Q: A phenylalanine on a loop of the target, a DUF779 domain-containing protein, meets both chains of an antibody Fv. How should I read designs that begin from these sequences?

Target: MAIQRVVASDAALNLINDLKLRHGELIFHQSGGCCDGSAPMCFAAGEFMLGDADILLGEIGNVPFYMSKSQYEYWKHTQLIIDAIPGNGGMFSLERPSGLRFITRSRLFTDEELSDL

Starting antibody: VH: DVQLQESGPSLVKPSQTLSLTCSVTGDSVTRRLWSWIRKFPGNRLEYMGYVDLEGNPTYNPSLKSRISITRDTSKNQYYLDLNSVTTEDTATYYCANAHGDYWGQGTLVTVSA VL: DIVLTQSPATLSVTPGNSVSLSCRASQSVVDLLHWYQQKSHESPRLLIKFATTLESGIPSRFSGSGSGTDFTLSINSVETEDFGMYFCQQNYGDHVTFGGGTKLEIK

Computed backbone of the complex, before any changes:
């Protein structure tokens, strides 16, 4: 019933599970920028340094999903839907050797959903 | 307190192999992605490659036939080997983590007959 | 390869004035674009990650903007310790590349 700001497809959840088995605890960080083409990056916990400007948006597959405060201002009216598709992940993202990459799809929240956040 | 320090020769003859060591303190070499970067005279930077959490390297395609990046977990070090050097390989060489948070101080390597 | 073109090559500024440095990518790098400062005889220092996110410990007079192919590093009220080289770097493509750099020097 509670609406989540970030969710994952079954394909993304399967990839997350594989990465957890290989690398242990993970984090996600949505890359900065606006508009089409921001990329979710997947790192081992502690390998990527989070700063004061990073906020926790939610969890996918029990993995915390972060973004910067400035990114949040761009994304705050949309639900992020993390999917996995064939392709090369971002440089340094853990999925890159798998032949799959994470992508961010999005939809606007409805007015009712926004009121429930 | 992660610290990186490059070591190796400052002078290498053409056609030889340039070999550098990066000593890592304050963290395990297995817990981060580690890279080599060089700066040519004239302030041009070139990313040479990196090694991932499992020790698998990825190299700049322009160097792929000549470069090797490896690590030794027992010594907490990682290495650069660059084969068949020419004077065009004269540069300051840096080790760094892949995300660019930590850098060594750099070491100038001159390739000269 | 993704080519990063920085302009201008050299920028002379009086301390206290503001400047903007440009980085243009030959194809979209999304926001996997980062900014480094390098002063004489020092190692590069990460300033901005993911186009817009200020690295911890970097003064708030630095800011980044842009996405896709066009990126800007802005410095409000330049201080004397700010002069040196500035590089953009992308890690979206098949390998990491740097821009050619902008030299910021005192006027």
């Amino acid at each position: 019933m509670a609406i989540q700001r970030v969710v994952a497809s079954d394909a993304a959840l399967n990839l997350i599970n594989d990465l957890k088995l290989r690398h242990g605890e993970l984090i996600f960080h949505q890359s900065g920028g606006c508009c089409d083409g921001s990329a979710p990056m997947c790192f081992a916990a502690g390998e990527f340094m989070l700063g004061d400007a990073d906020i926790l948006l939610g969890e996918i597959g029990n993995v915390p999903f972060y973004m910067s405060k400035s990114q949040y201002e761009y994304w705050k009216h949309t639900q992020l839907i993390i999917d996995a598709i064939p392709g090369n992940g971002g440089m340094f993202s853990l999925e890159r050797p798998s032949g799959l990459r994470f992508i961010t799809r999005s939809r606007l929240f409805t007015d009712e959903e926004l009121s429930d956040l | 307190d992660v610290q990186l320090q490059e070591s190796g020769p400052s002078l290498v003859k053409p056609s030889q192999t340039l070999s550098l060591t990066c000593s890592v303190t304050g963290d395990s070499v297995t817990r981060r992605l580690w890279s080599w970067i060089r700066k040519f005279p004239g302030n041009r930077l070139e990313y040479m490659g990196y090694v991932d959490l499992e020790g698998n390297p990825t190299y700049n395609p322009s160097l792929k036939s000549r470069i090797s990046i490896t690590r030794d977990t027992s010594k907490n070090q990682y290495y650069l080997d660059l084969n068949s050097v020419t004077t065009e390989d004269t540069a300051t060489y840096y080790c760094a983590n892949a995300h660019g948070d930590y850098w060594g101080q750099g070491t100038l390597v001159t390739v000269s007959a | 390869d993704i080519v990063l073109t920085q302009s201008p090559a050299t920028l002379s500024v009086t301390p206290g004035n503001s400047v903007s440095l440009s980085c243009r990518a030959s194809q979209s790098v999304v926001d996997l674009l980062h900014w480094y400062q390098q002063k004489s005889h020092e190692s590069p220092r990460l300033l901005i990650k993911f186009a817009t996110t200020l690295e911890s410990g970097i003064p708030s007079r630095f800011s980044g903007s842009g996405s896709g192919t066009d990126f800007t590093l802005s410095i409000n009220s330049v201080e004397t310790e700010d002069f040196g080289m500035y590089f953009c770097q992308q890690n979206y493509g098949d390998h990491v590349t740097f821009g050619g750099g902008t030299k910021l020097e005192i006027k």

A: That residue is Phe92. Target residues have no prefix; H: and L: mark the antibody's heavy and light chains, each numbered sequentially. All structures and shifts in binding are computed, and none is confirmed by measurement.

Q: L:Lys49 touches Phe48 and hydrogen-bonds to Met49's backbone, L:Asp94 forms a salt bridge with Arg96, and L:Val96 touches Phe92. Is combining L:lysine 49 to glutamate, L:aspartate 94 to threonine and L:valine 96 to proline a downgrade from the start?

A: Yes, a large predicted downgrade. No reliable pose emerges; the charge changes and the proline are all suspects.

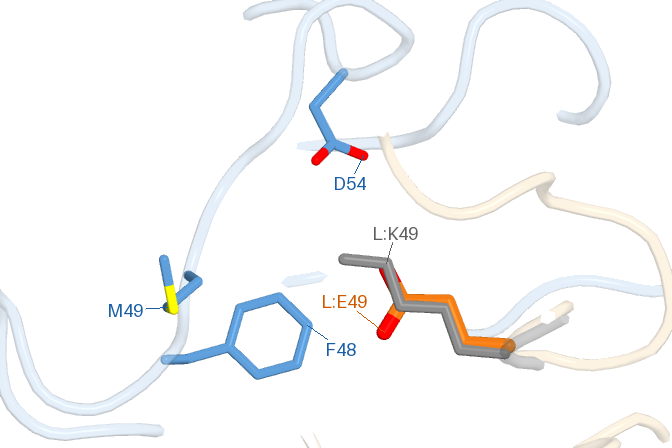
L:lysine 49 to glutamate, overlaid on the earlier pose near Phe48, Met49 and Asp54, with the old side chain gray, the new orange and the target blue. Dashes in these pictures mark polar contacts in a single prediction; a bond that most other predictions lack is treated as absent in the text.

Q: H:Leu53 grazes His23, Ala44 and Leu94, while H:Glu54 rests against His23. How would H:leucine 53 to methionine with H:glutamate 54 to aspartate fare?

A: Worse than the start, by prediction. The pose is too uncertain to explain why.

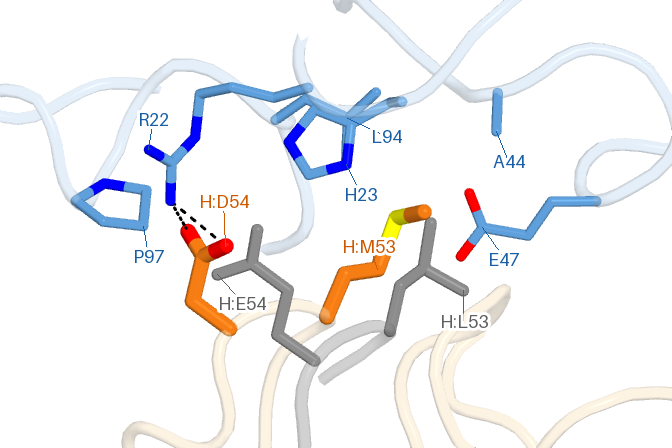
H:leucine 53 to methionine and H:glutamate 54 to aspartate, near Arg22, His23 and Leu94.

Q: L:Leu54 has no consistent target contact. What is the effect of L:leucine 54 to asparagine?

A: Essentially none is predicted, so the starting design stays. Asparagine also stays clear of the target, which may explain the tie despite new contacts elsewhere.

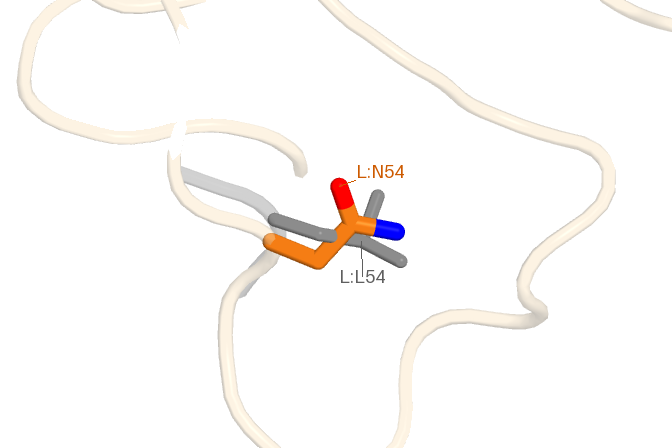
L:leucine 54 to asparagine, with no target residue nearby.

Q: H:Tyr102 brushes Met49, and L:Phe50 lies against His29, Ser31, Met41 and Phe48. Does H:tyrosine 102 to aspartate with L:phenylalanine 50 to glutamine compromise binding?

A: No, predicted binding roughly matches the start, and neither is kept. H:Asp102 makes no lasting contact, but L:Gln50 hydrogen-bonds to His29, perhaps offsetting the lost packing.

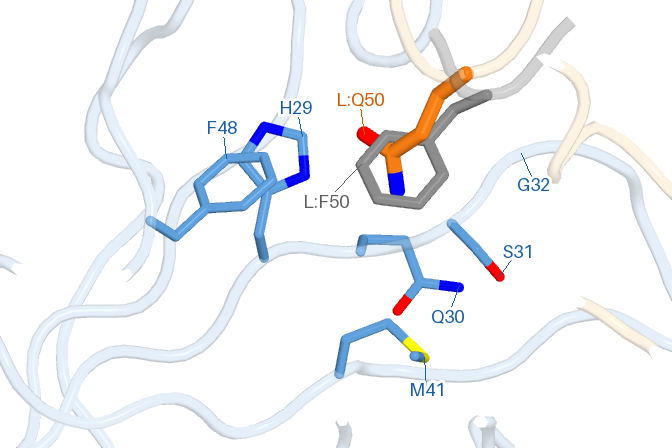
L:phenylalanine 50 to glutamine, near His29, Met41 and Phe48.

Q: H:Tyr50 and L:Asn91 touch Met91 and Phe92, the asparagine also bonding to Met91's backbone. L:Asp31 hydrogen-bonds to Ser31, Gly32 and Gly33. Is binding better or worse with H:tyrosine 50 to phenylalanine, L:aspartate 31 to isoleucine and L:asparagine 91 to glutamate?

A: Predicted better, making this the best design so far. H:Phe50 preserves the packing, L:Ile31 touches Ser31, Gly32 and Ala39 without hydrogen bonds, and L:Glu91 gains a bond to Phe92's backbone. That bond may help, though no replacement is isolated.

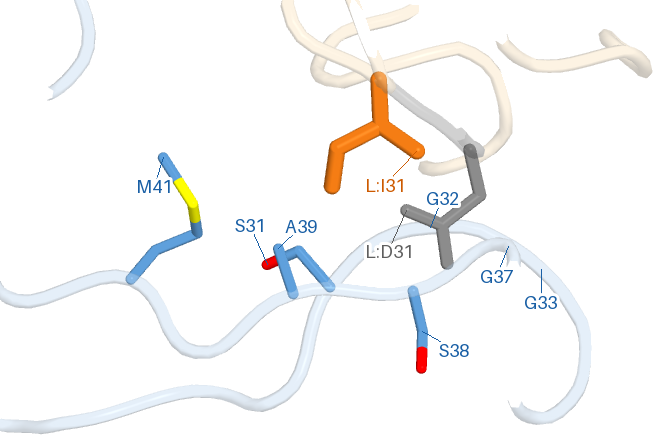
L:aspartate 31 to isoleucine, near Ser31, Gly32 and Ala39.

Q: H:Phe50 now touches Met91 and Phe92, while L:Thr53 has no regular partner. Is H:phenylalanine 50 to valine with L:threonine 53 to leucine a downgrade?

A: Yes, a predicted downgrade. L:Leu53 reaches His29 and Ser31, but H:Val50 loses Met91. Valine may be too small, or leucine ill-suited to those polar neighbors.

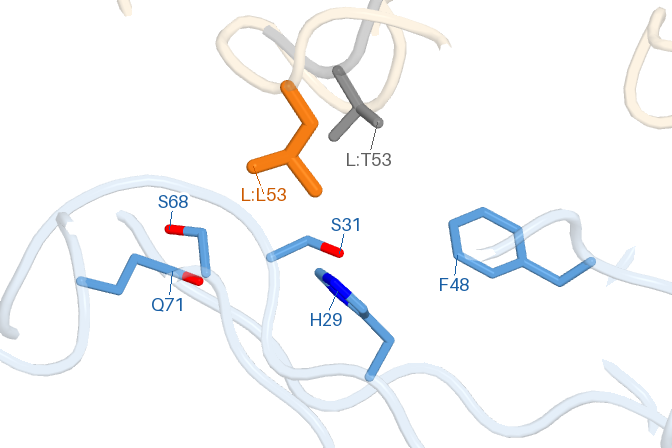
L:threonine 53 to leucine, near His29 and Ser31.

Q: L:Ile31 sits against Ser31, Gly32 and Ala39. How would reverting L:isoleucine 31 to aspartate fare?

A: Better, by prediction, and this becomes the best design so far. The hydrogen bonds to Ser31 and the Gly32 and Gly33 backbone return. A carboxylate can accept bonds from exposed backbone amides, probably why it suits this glycine-rich loop better than a hydrocarbon.

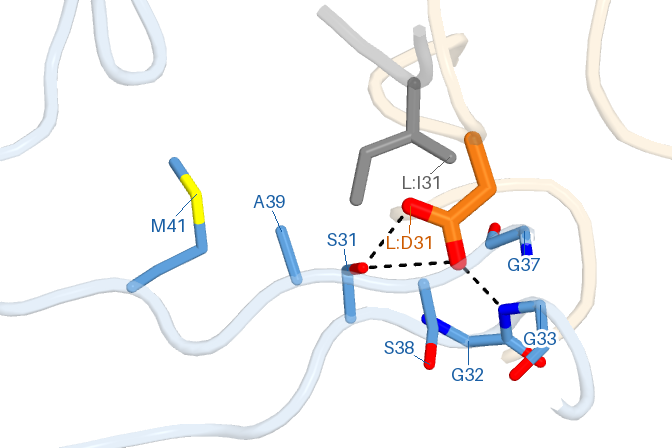
L:isoleucine 31 to aspartate, near Ser31, Gly32 and Gly33.

Q: H:Tyr102 skims Met49, and L:Tyr92's backbone hydrogen-bonds to Arg96. Is the effect of H:tyrosine 102 to arginine with L:tyrosine 92 to arginine positive, negative or null?

A: The computed effect is negative. H:Arg102 finds no stable partner. L:Arg92 bonds to Asn88's backbone but lies near Arg96 and Arg101, suggesting charge repulsion.

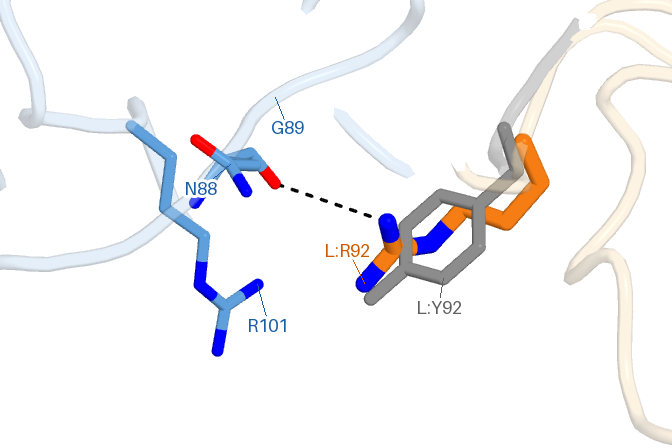
L:tyrosine 92 to arginine, near Asn88 and Arg101.

Q: With H:Phe50 beside Met91 and Phe92, and H:Tyr102 just reaching Met49, does H:phenylalanine 50 to isoleucine plus H:tyrosine 102 to tryptophan compromise binding?

A: No, it is a predicted improvement, and both join the best design so far. H:Ile50 retains Phe92, H:Trp102 settles against Met49, and H:Thr58 picks up Met91. The broad indole plausibly covers methionine better, but either replacement could be responsible.

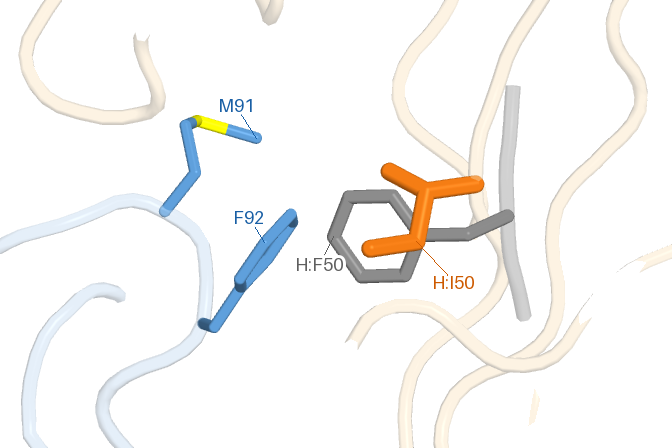
H:phenylalanine 50 to isoleucine, near Met91 and Phe92.

Q: H:Arg32 touches Glu47 and hydrogen-bonds to the Gly46 and Glu47 backbone; L:Thr53 grazes Gly32 and Ser68. Is binding better or worse with H:arginine 32 to leucine and L:threonine 53 to histidine?

A: Predicted far worse. L:His53 touches Phe48 and bonds to Asp54, while H:Leu32 still touches Glu47. Losing arginine's hydrogen bonds and its positive charge beside that glutamate may outweigh the gains.

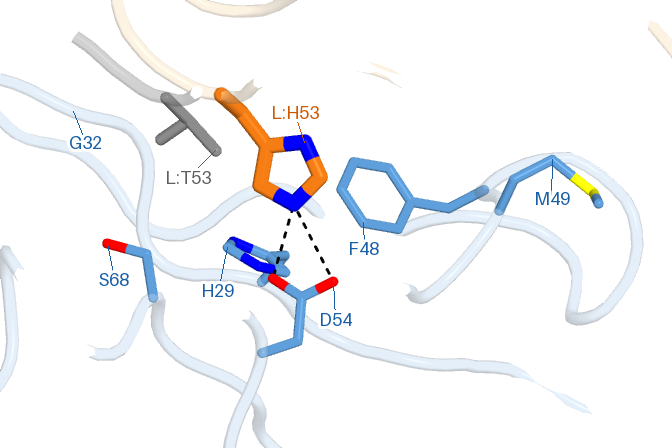
L:threonine 53 to histidine, near Phe48 and Asp54.

Q: H:Asp101 rests against Met49. Is H:aspartate 101 to glutamate a downgrade?

A: Yes, weaker binding is expected. Glutamate still touches Met49, but L:Lys49 loses its bond to that residue's backbone. The extra length probably disturbs a close fit.

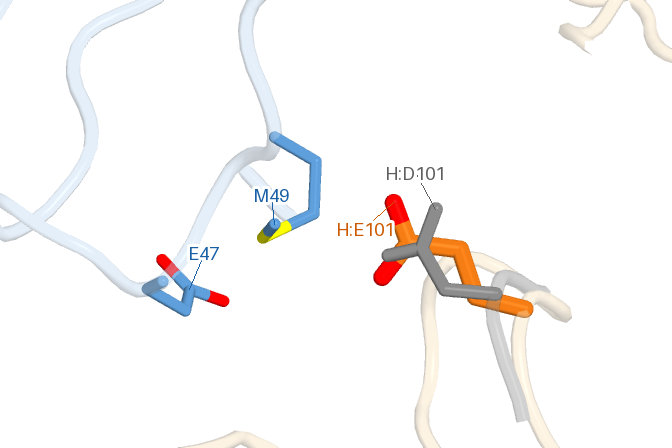
H:aspartate 101 to glutamate, near Glu47 and Met49.

Q: H:Leu53 now contacts His23 and Leu94, and H:Asp101 contacts Met49. How would H:leucine 53 to methionine with H:aspartate 101 to phenylalanine fare?

A: Far worse, as modelled. Methionine keeps the same partners, and H:Phe101 touches Glu47 and Met49. However, H:Arg32 trades its Gly46 and Glu47 bonds for Ala45's backbone, and H:His99 loses Phe48, suggesting the bulky ring displaces its neighbors.

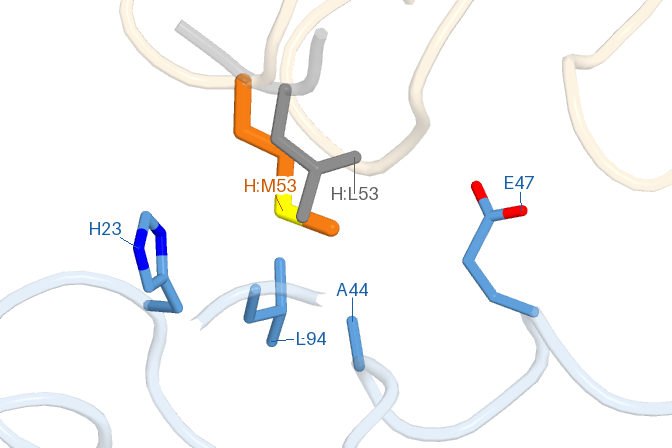
H:leucine 53 to methionine, near His23 and Leu94.

Q: H:Ile50 touches Phe92, H:Leu53 touches His23 and Leu94, and L:Glu55 has no persistent contact. What is the effect of H:isoleucine 50 to tryptophan, H:leucine 53 to methionine and L:glutamate 55 to leucine?

A: Negative, in the prediction. H:Trp50 reaches Met91 and Phe92, H:Met53 shifts to Ala44 and Glu47, and L:Leu55 remains unengaged. H:Glu54 loses His23 and H:Thr58 loses Met91, perhaps because tryptophan crowds their loop.

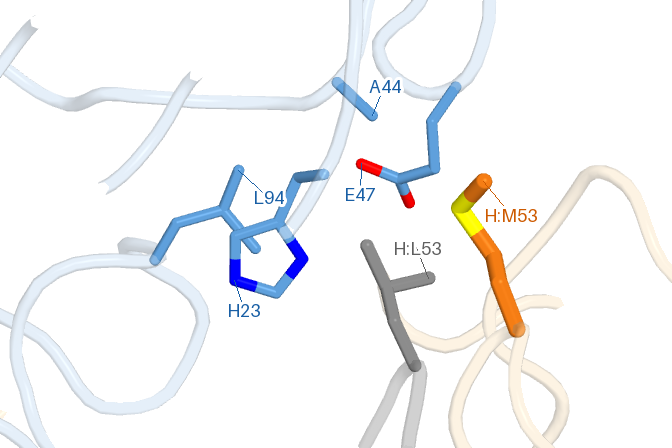
H:leucine 53 to methionine, near His23, Ala44, Glu47 and Leu94.

Q: H:Leu33 touches Glu47, L:Gln89 brushes Phe92, and L:Asp94 pairs with Arg96. Do H:leucine 33 to asparagine, L:glutamine 89 to lysine and L:aspartate 94 to glutamate compromise binding?

A: Yes, the predicted loss is severe. Without a dependable pose, the cost of burying lysine near Phe92 is only a guess at the cause.

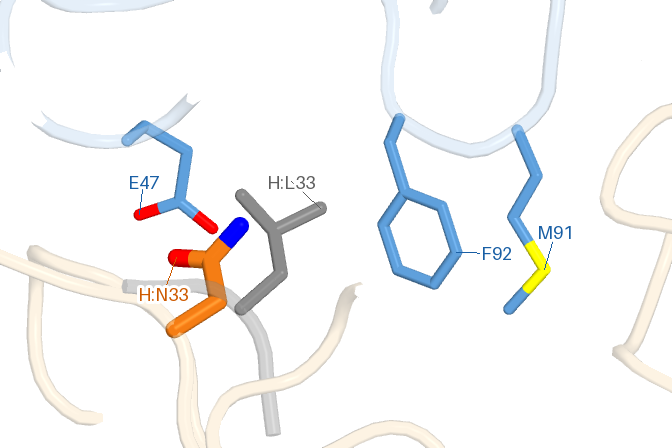
H:leucine 33 to asparagine, near Glu47, Met91 and Phe92.

Q: H:Leu53 meets His23 and Leu94, H:Asp101 meets Met49, and L:Phe50 covers the patch around Met41 and Phe48. Is binding better or worse with H:leucine 53 to valine, H:aspartate 101 to lysine and L:phenylalanine 50 to glycine?

A: Predicted far worse. Reversing a charge and removing a ring could both hurt, but there is no trustworthy structure to say.

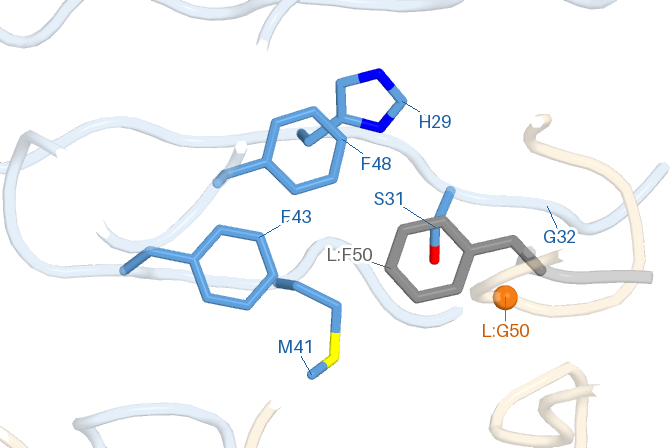
L:phenylalanine 50 to glycine, near His29, Met41, Phe43 and Phe48.

Q: Which design is best overall?

A: The one carrying H:tyrosine 50 to isoleucine, H:tyrosine 102 to tryptophan and L:asparagine 91 to glutamate. It is predicted to bind far better than the start, with moderate confidence in its interface.

Its sequence: VH: DVQLQESGPSLVKPSQTLSLTCSVTGDSVTRRLWSWIRKFPGNRLEYMGIVDLEGNPTYNPSLKSRISITRDTSKNQYYLDLNSVTTEDTATYYCANAHGDWWGQGTLVTVSA VL: DIVLTQSPATLSVTPGNSVSLSCRASQSVVDLLHWYQQKSHESPRLLIKFATTLESGIPSRFSGSGSGTDFTLSINSVETEDFGMYFCQQEYGDHVTFGGGTKLEIK

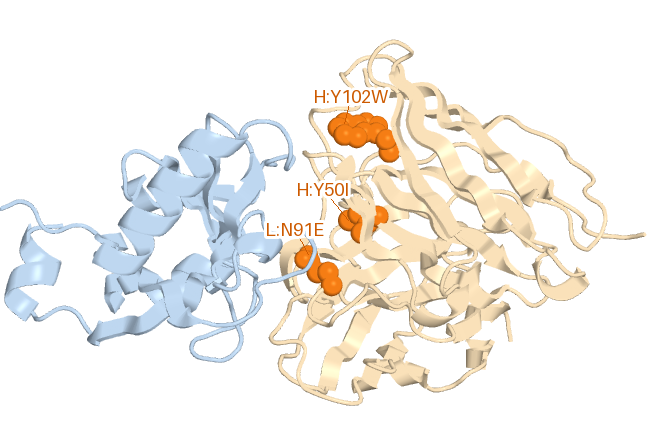
The final complex, target pale blue and antibody pale orange, with side chains that differ from the start as orange spheres.

Q: What does this target want from a binder?

A: The predictions favor nonpolar packing around Met91 and Phe92, from H:Ile50, H:Ala98 and L:Val96, with L:Glu91 bonding to that loop's backbone and a broad aromatic, H:Trp102, on Met49. They also favor keeping H:Arg32 and H:His99 at Glu47, L:Lys49 at Met49's backbone and L:Asp94 opposite Arg96, though this rests on contacts and combined replacements. L:Phe50 appears able to give way to glutamine.

The clearest preferences, from single replacements, are for L:Asp31 over isoleucine at the glycine-rich loop and the short H:Asp101 over glutamate. The predictions suggest avoiding positive charge near Arg96 and Arg101, extra bulk in place of H:Asp101, and hydrophobic replacements that sacrifice hydrogen bonds to the target's backbone.